# Reading a minibinder interface, mutation by mutation

How can a small protein grip a surface where positive and negative charges flank an exposed strand edge and an aromatic ring? That is the problem posed by this site on 2-phospho-L-lactate guanylyltransferase from Natronomonas pharaonis. The structures and binding effects described here, however plausible, are computed predictions rather than measurements.

Target: MDVLVPFAAREPKTRLAGTLDADERAAFARAMLLDVCDAVEAAGGEPTVLATEPLAIEQPVVVDKRPLTPAIDAHLSPPAAVVMADVALVTPAALRRLFATTGDVVIAPGLGGGTNALVVRADGFTVDYHGTSVRDHRRAAEGAGIDARSVDSFRLAVDIDEPTDLAEVLLHGDGRSADWLKNAGFRLAETDGRTTVERRG

Starting 74-residue minibinder: MKYKALSVKPIEENGEKFLRITFENLETGEIKSAKAFEDNDIEAMGSSLSREEWRFLFKIYKENIDELRKFKLR

Co-folded model of the target and the binder:
Amino acid sequence: MDVLVPFAAREPKTRLAGTLDADERAAFARAMLLDVCDAVEAAGGEPTVLATEPLAIEQPVVVDKRPLTPAIDAHLSPPAAVVMADVALVTPAALRRLFATTGDVVIAPGLGGGTNALVVRADGFTVDYHGTSVRDHRRAAEGAGIDARSVDSFRLAVDIDEPTDLAEVLLHGDGRSADWLKNAGFRLAETDGRTTVERRG
Amino acid sequence: MKYKALSVKPIEENGEKFLRITFENLETGEIKSAKAFEDNDIEAMGSSLSREEWRFLFKIYKENIDELRKFKLR
């Protein structure tokens, strides 16, 4: 499976700015990107990173400075998948199940209503990554007469975007991004029976 | 307890094993199902799941994973 992994190399993860400084956000975002790429490769896919800036990694990189939707549209050649670079809990098995799901379009929804992963096998489908893009992608398939299916997987549904999401990486993560958080001093904590993160100096 | 497990069944389908978990929201009466795989992934069956529902399902999974693993040992 050819897989596009879109990556905003410039000023990533601005919602984490209260918790991580700019250099830390860049390092953490890169760690998540590499976790996604590693999982894609282990699932038998071939990742290509679609980055906004040049990027020094072992995987193929295509630089495209366009907004997300036109950049993906220009490089997506069915059959192919798109997996977001902040789906840090992804596993090879979750991706294998996604890739094995039949249908012209397969959508892996995010908890916030975004499209965290997408498999496109039909030529008539147009991507749309605006707002609650799951709804837009379902509508685009209906408009094209294409059967769209969903895989509602926990491993694919969690994207790391806000400080409260960091606990998920420490709870469920097992890769570079989890190690990065630990080395930066983050650990699990409990407050009133809720699992949170704290940072040690 | 806000949720109750109604059934937990080990299933093998197309060479893959999972627990099929059916559960009820005791406050609303809503019933949902999920597949819980050996790689600690859970997939919703037909309905979206909240973070609280995911957390409940991970608890049920941990309590029942040995039943799924036993199938593999035979």

In the starting model, I42 and A44 in the binder's fourth strand pair backbone to backbone with target F154 and D152. Acidic binder residues surround target R97, while the binder's helix meets target L111, F154, D165, E168 and H172. Each candidate is compared with the parent sequence, the best design so far.

## D41E/S48P

Evaluate D41E/S48P: better binder, worse binder, or equivalent?

Result: About equivalent, as predicted, so the parent stays. On the fourth strand, the longer E41 keeps the hydrogen bonds to target S153 and the F154 and R155 backbone, but gives up the salt bridge to R97. Binder loop position 48 makes no steady contact either way.

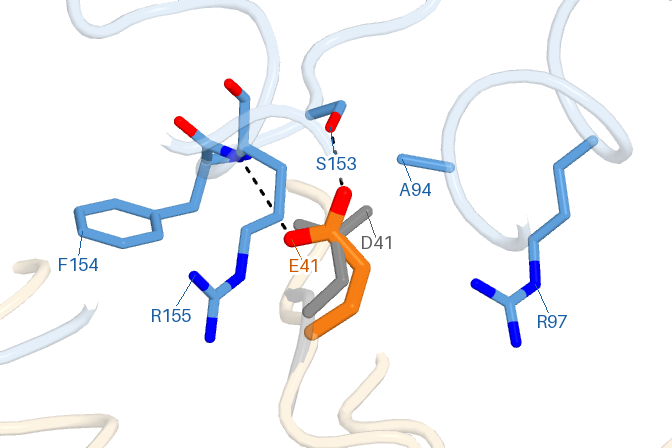
D41E with target R97, S153, F154 and R155; the old side chain is gray, the new one orange and target residues blue. Dashes in these pictures mark polar contacts in a single prediction; the text goes by what most predictions agree on, which may be fewer bonds.

## A44S

Consider A44S. Does it raise, lower, or preserve binding to the target?

Result: It roughly preserves predicted binding and is not adopted. Serine, like alanine, rests against target D152 and pairs with its backbone, a bond that needs no side-chain hydroxyl.

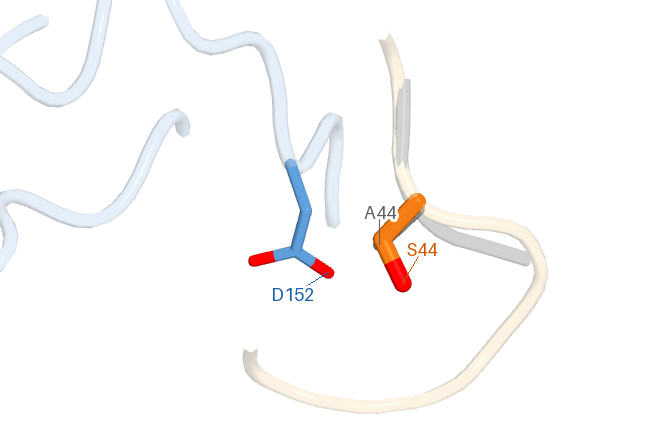
A44S beside target D152.

## F37Q

How does binding shift, if at all, with F37Q?

Result: Predicted binding shifts downward. Glutamine on the third strand still touches target R97, but binder E16 loses its salt bridge to that arginine. The flat ring may hold R97 in place better than a flexible amide does.

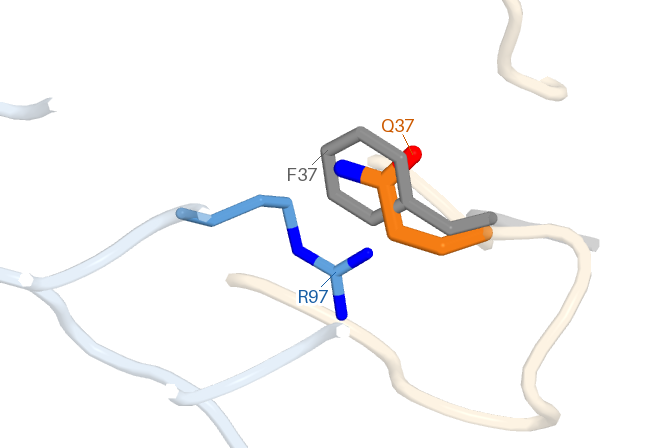
F37Q beside target R97.

## F37G/R51N

What's the effect of F37G/R51N on binding?

Result: Strongly negative in the prediction, with no reliable placement of the binder. In the parent, F37 leans on target R97, and helix residue R51 touches target L111 and forms salt bridges with D165 and E168. Glycine has no ring and asparagine no charge, so either loss could matter.

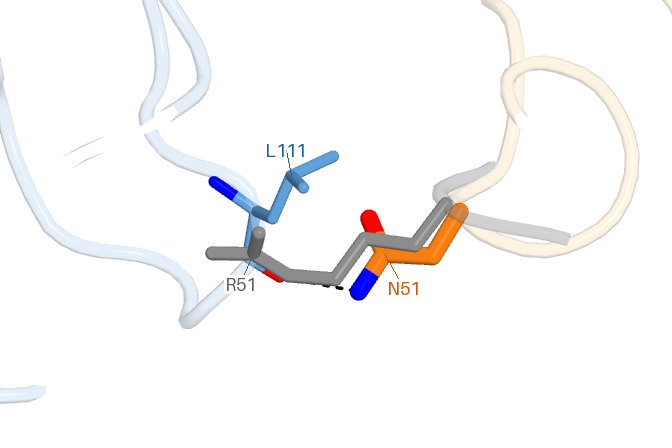
R51N with target L111, the parent overlaid on the candidate's pose.

## D39L/D41F

Evaluate D39L/D41F: better, worse, or equivalent?

Result: A far worse predicted binder, whose position is uncertain. Both original aspartates pair with target R97; D39 also hydrogen-bonds to target T91, and D41 to target S153 and nearby backbone. Hydrocarbon side chains can make none of these bonds.

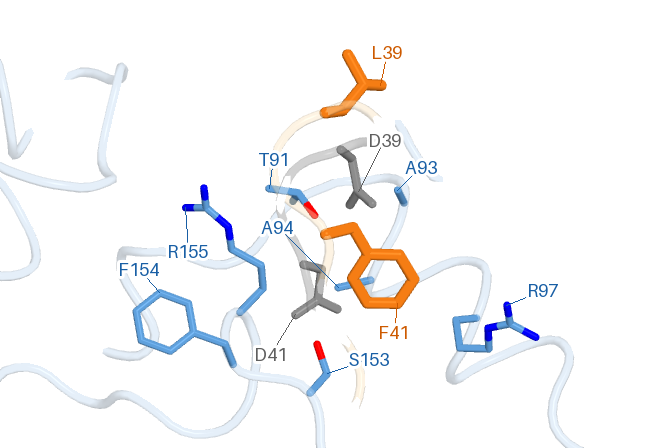
D39L/D41F with target T91, R97, S153, F154 and R155.

## E16D/W54H

Consider E16D/W54H. Does it raise, lower, or preserve binding?

Result: It lowers modelled binding. D16, on the second strand, retains the salt bridge to target R97, and H54, on the helix, still meets target F154. However, binder R51 leaves target L111 and binder F58 leaves target F154. Looser helix packing is a possible cause, though neither mutation is tested alone.

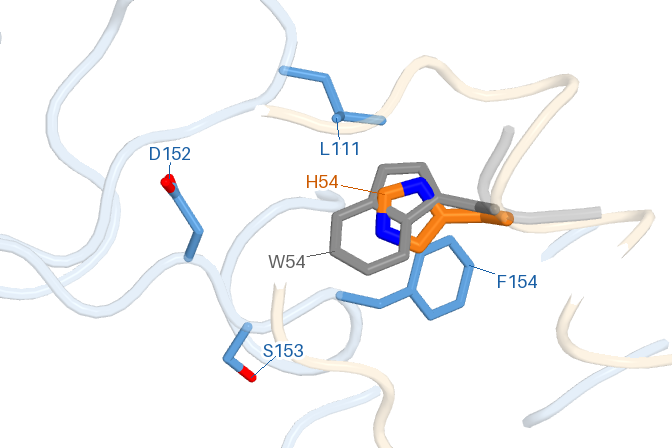
W54H with target L111, D152, S153 and F154.

## E16D/D41S

How does binding shift, if at all, with E16D/D41S?

Result: It shifts sharply downward in the prediction. D16 now only grazes target R97. S41 hydrogen-bonds to that arginine but loses aspartate's bonds to target S153, F154 and R155. The loss of these bonds and of both salt bridges plausibly explains the drop.

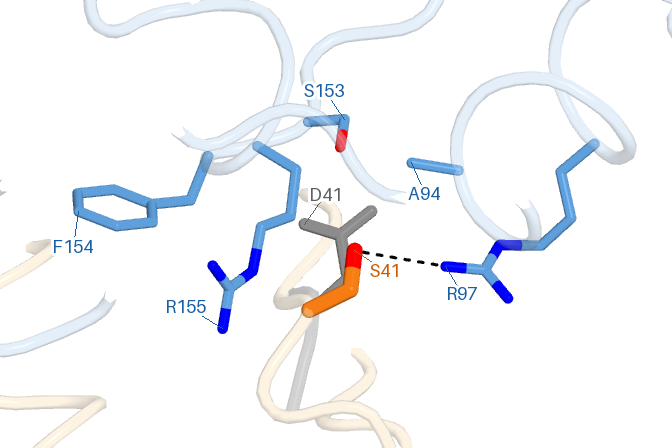
D41S with target R97, S153, F154 and R155.

## D41E/E43I

What's the effect of D41E/E43I on binding?

Result: Slightly positive, as computed, and this candidate becomes the parent sequence. E41 keeps the hydrogen bonds around target S153, and I43 lies against that serine. Both positions give up salt bridges to target R97, which suggests that the arginine does not need so many acidic partners.

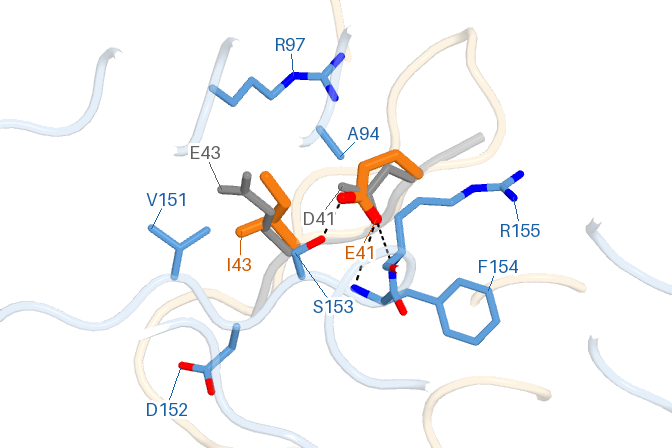
D41E/E43I with target R97 and V151 through R155.

## E16F/W54L

Evaluate E16F/W54L: better, worse, or equivalent?

Result: Predicted to be far worse. F16 trades the salt bridge to target R97 for packing against R97 and A100. L54 keeps contact with target F154 but not S153, and binder R51 loses its hold on target L111, D165 and E168. Charge pairing suffers in two places, so either mutation may be responsible.

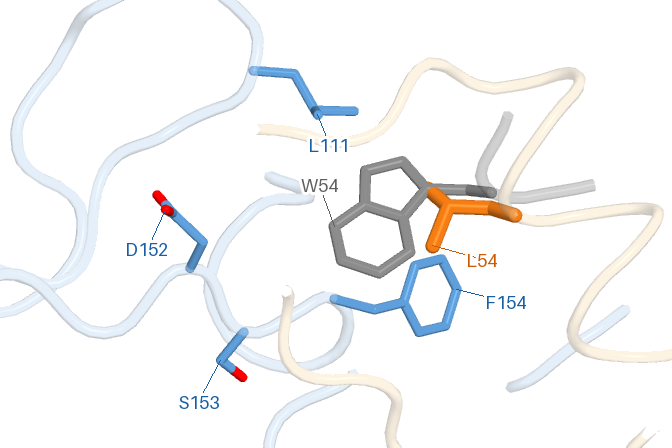
W54L with target L111, D152, S153 and F154.

## I43R

Consider I43R. Does it raise, lower, or preserve binding?

Result: It greatly lowers predicted binding, and no dependable pose emerges. A long cation replaces the isoleucine that rests on target S153. Repulsion from nearby target R97 is a reasonable inference.

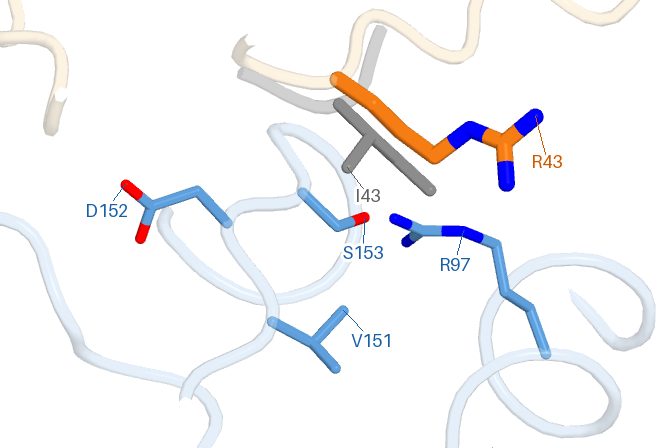
I43R with target R97, V151, D152 and S153.

## E41D/I43A

How does binding shift, if at all, with E41D/I43A?

Result: Computed binding shifts downward. D41 regains its salt bridge to target R97, but A43 scarcely reaches target D152 and S153. Since the two acids at position 41 appear similar in the first candidate, lost bulk at 43 is the likelier cause.

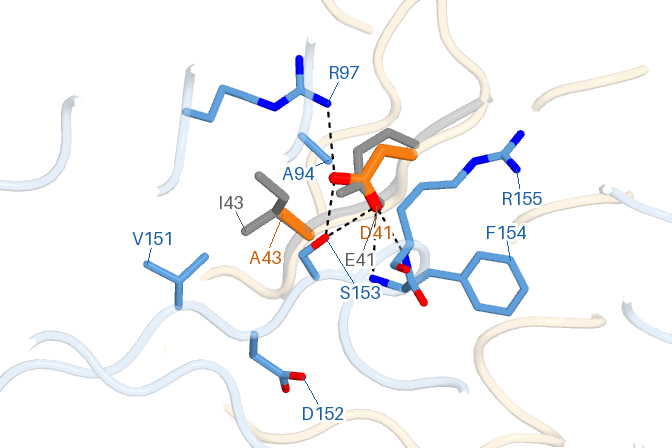
E41D/I43A with target R97 and V151 through R155.

## E16Y/E41Y

What's the effect of E16Y/E41Y on binding?

Result: Strongly negative in the model, which cannot place the binder with confidence. Tyrosine lacks the charge that pairs E16 with target R97, and its bulky ring probably fits poorly where E41 bonds to target S153 and the adjoining backbone.

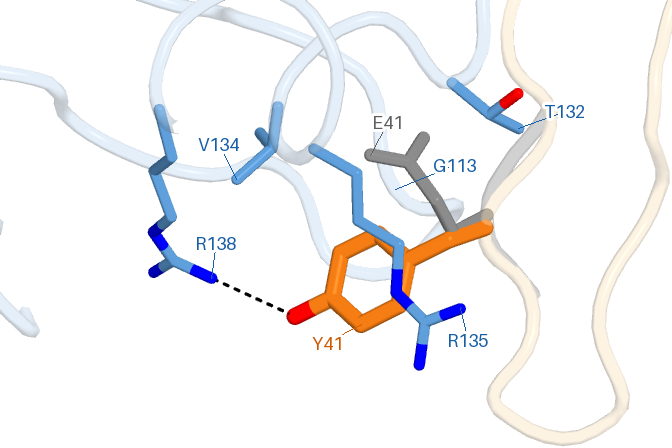
E41Y with target G113, T132, V134, R135 and R138, the parent overlaid on the candidate's pose.

## W54Y/D66E

Evaluate W54Y/D66E: better, worse, or equivalent?

Result: A far better predicted binder, and both helix mutations pass into the parent sequence. W54 touches target S153 and F154, whereas Y54 touches target L111 and F154. Position 66 has no lasting contact before or after. Tyrosine may suit this hydrophobic patch better, but its contribution is not separated from that of D66E.

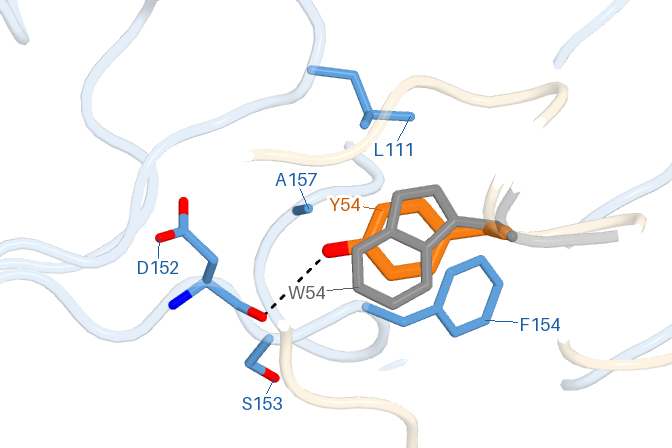
W54Y with target L111, S153, F154 and A157.

## S48P/R55D

Consider S48P/R55D. Does it raise, lower, or preserve binding?

Result: It roughly preserves predicted binding, and the parent stays. Position 48 only brushes target D152 in either form. Helix position 55 loses its salt bridge to target E168, while binder R51 loses one to target D165 and gains contact with F154. The contacts do not clearly explain why this costs so little.

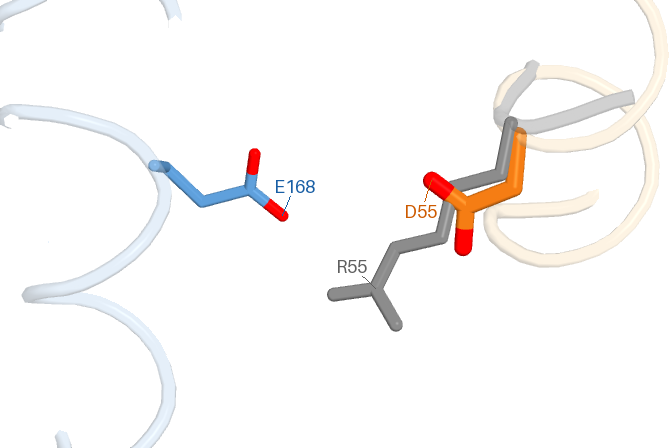
R55D beside target E168.

## I43H

How does binding shift, if at all, with I43H?

Result: Predicted binding shifts slightly upward, and the mutation is kept. Histidine maintains the contact with target S153 and adds one with R97. Its mostly neutral ring may lie against the arginine without the repulsion expected of a full positive charge.

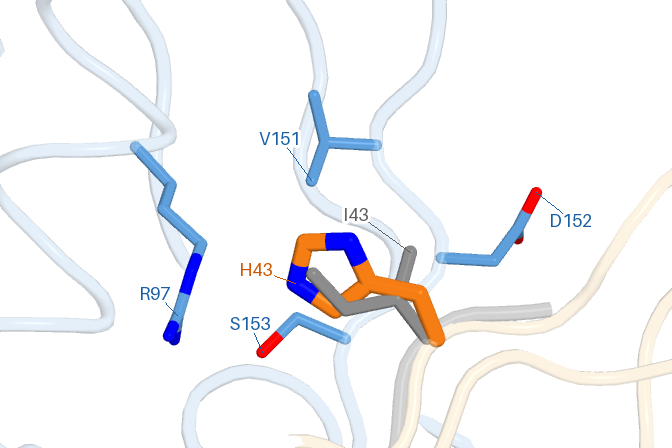
I43H with target R97, V151, D152 and S153.

## D41E/E43H/W54Y/D66E

The best design overall carries these mutations and is predicted to bind far better than the start.

Final sequence: MKYKALSVKPIEENGEKFLRITFENLETGEIKSAKAFEDNEIHAMGSSLSREEYRFLFKIYKENIEELRKFKLR

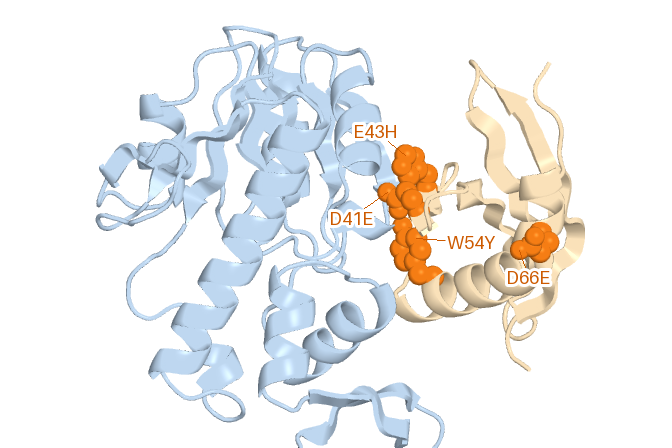
The final complex, with the target pale blue, the binder pale orange and side chains that differ from the start as orange spheres.

What does this target want? The predictions favor a binder strand that pairs with target D152 and F154 through positions 44 and 42, with an acid at 41 to accept hydrogen bonds around target S153. Near target R97, they favor acids at binder positions 16 and 39, phenylalanine at 37, and a medium-sized, largely neutral side chain at 43, histidine slightly ahead of isoleucine.

On the binder's helix, the favored design sets Y54 and F58 against target F154 and pairs R51 with target D165 and E168. Binder positions 44, 48 and 55 tolerate the substitutions tried. The predictions argue against arginine at 43, glutamine at 37, and combinations that remove the acids at 16, 39 or 41 or put histidine or leucine at 54.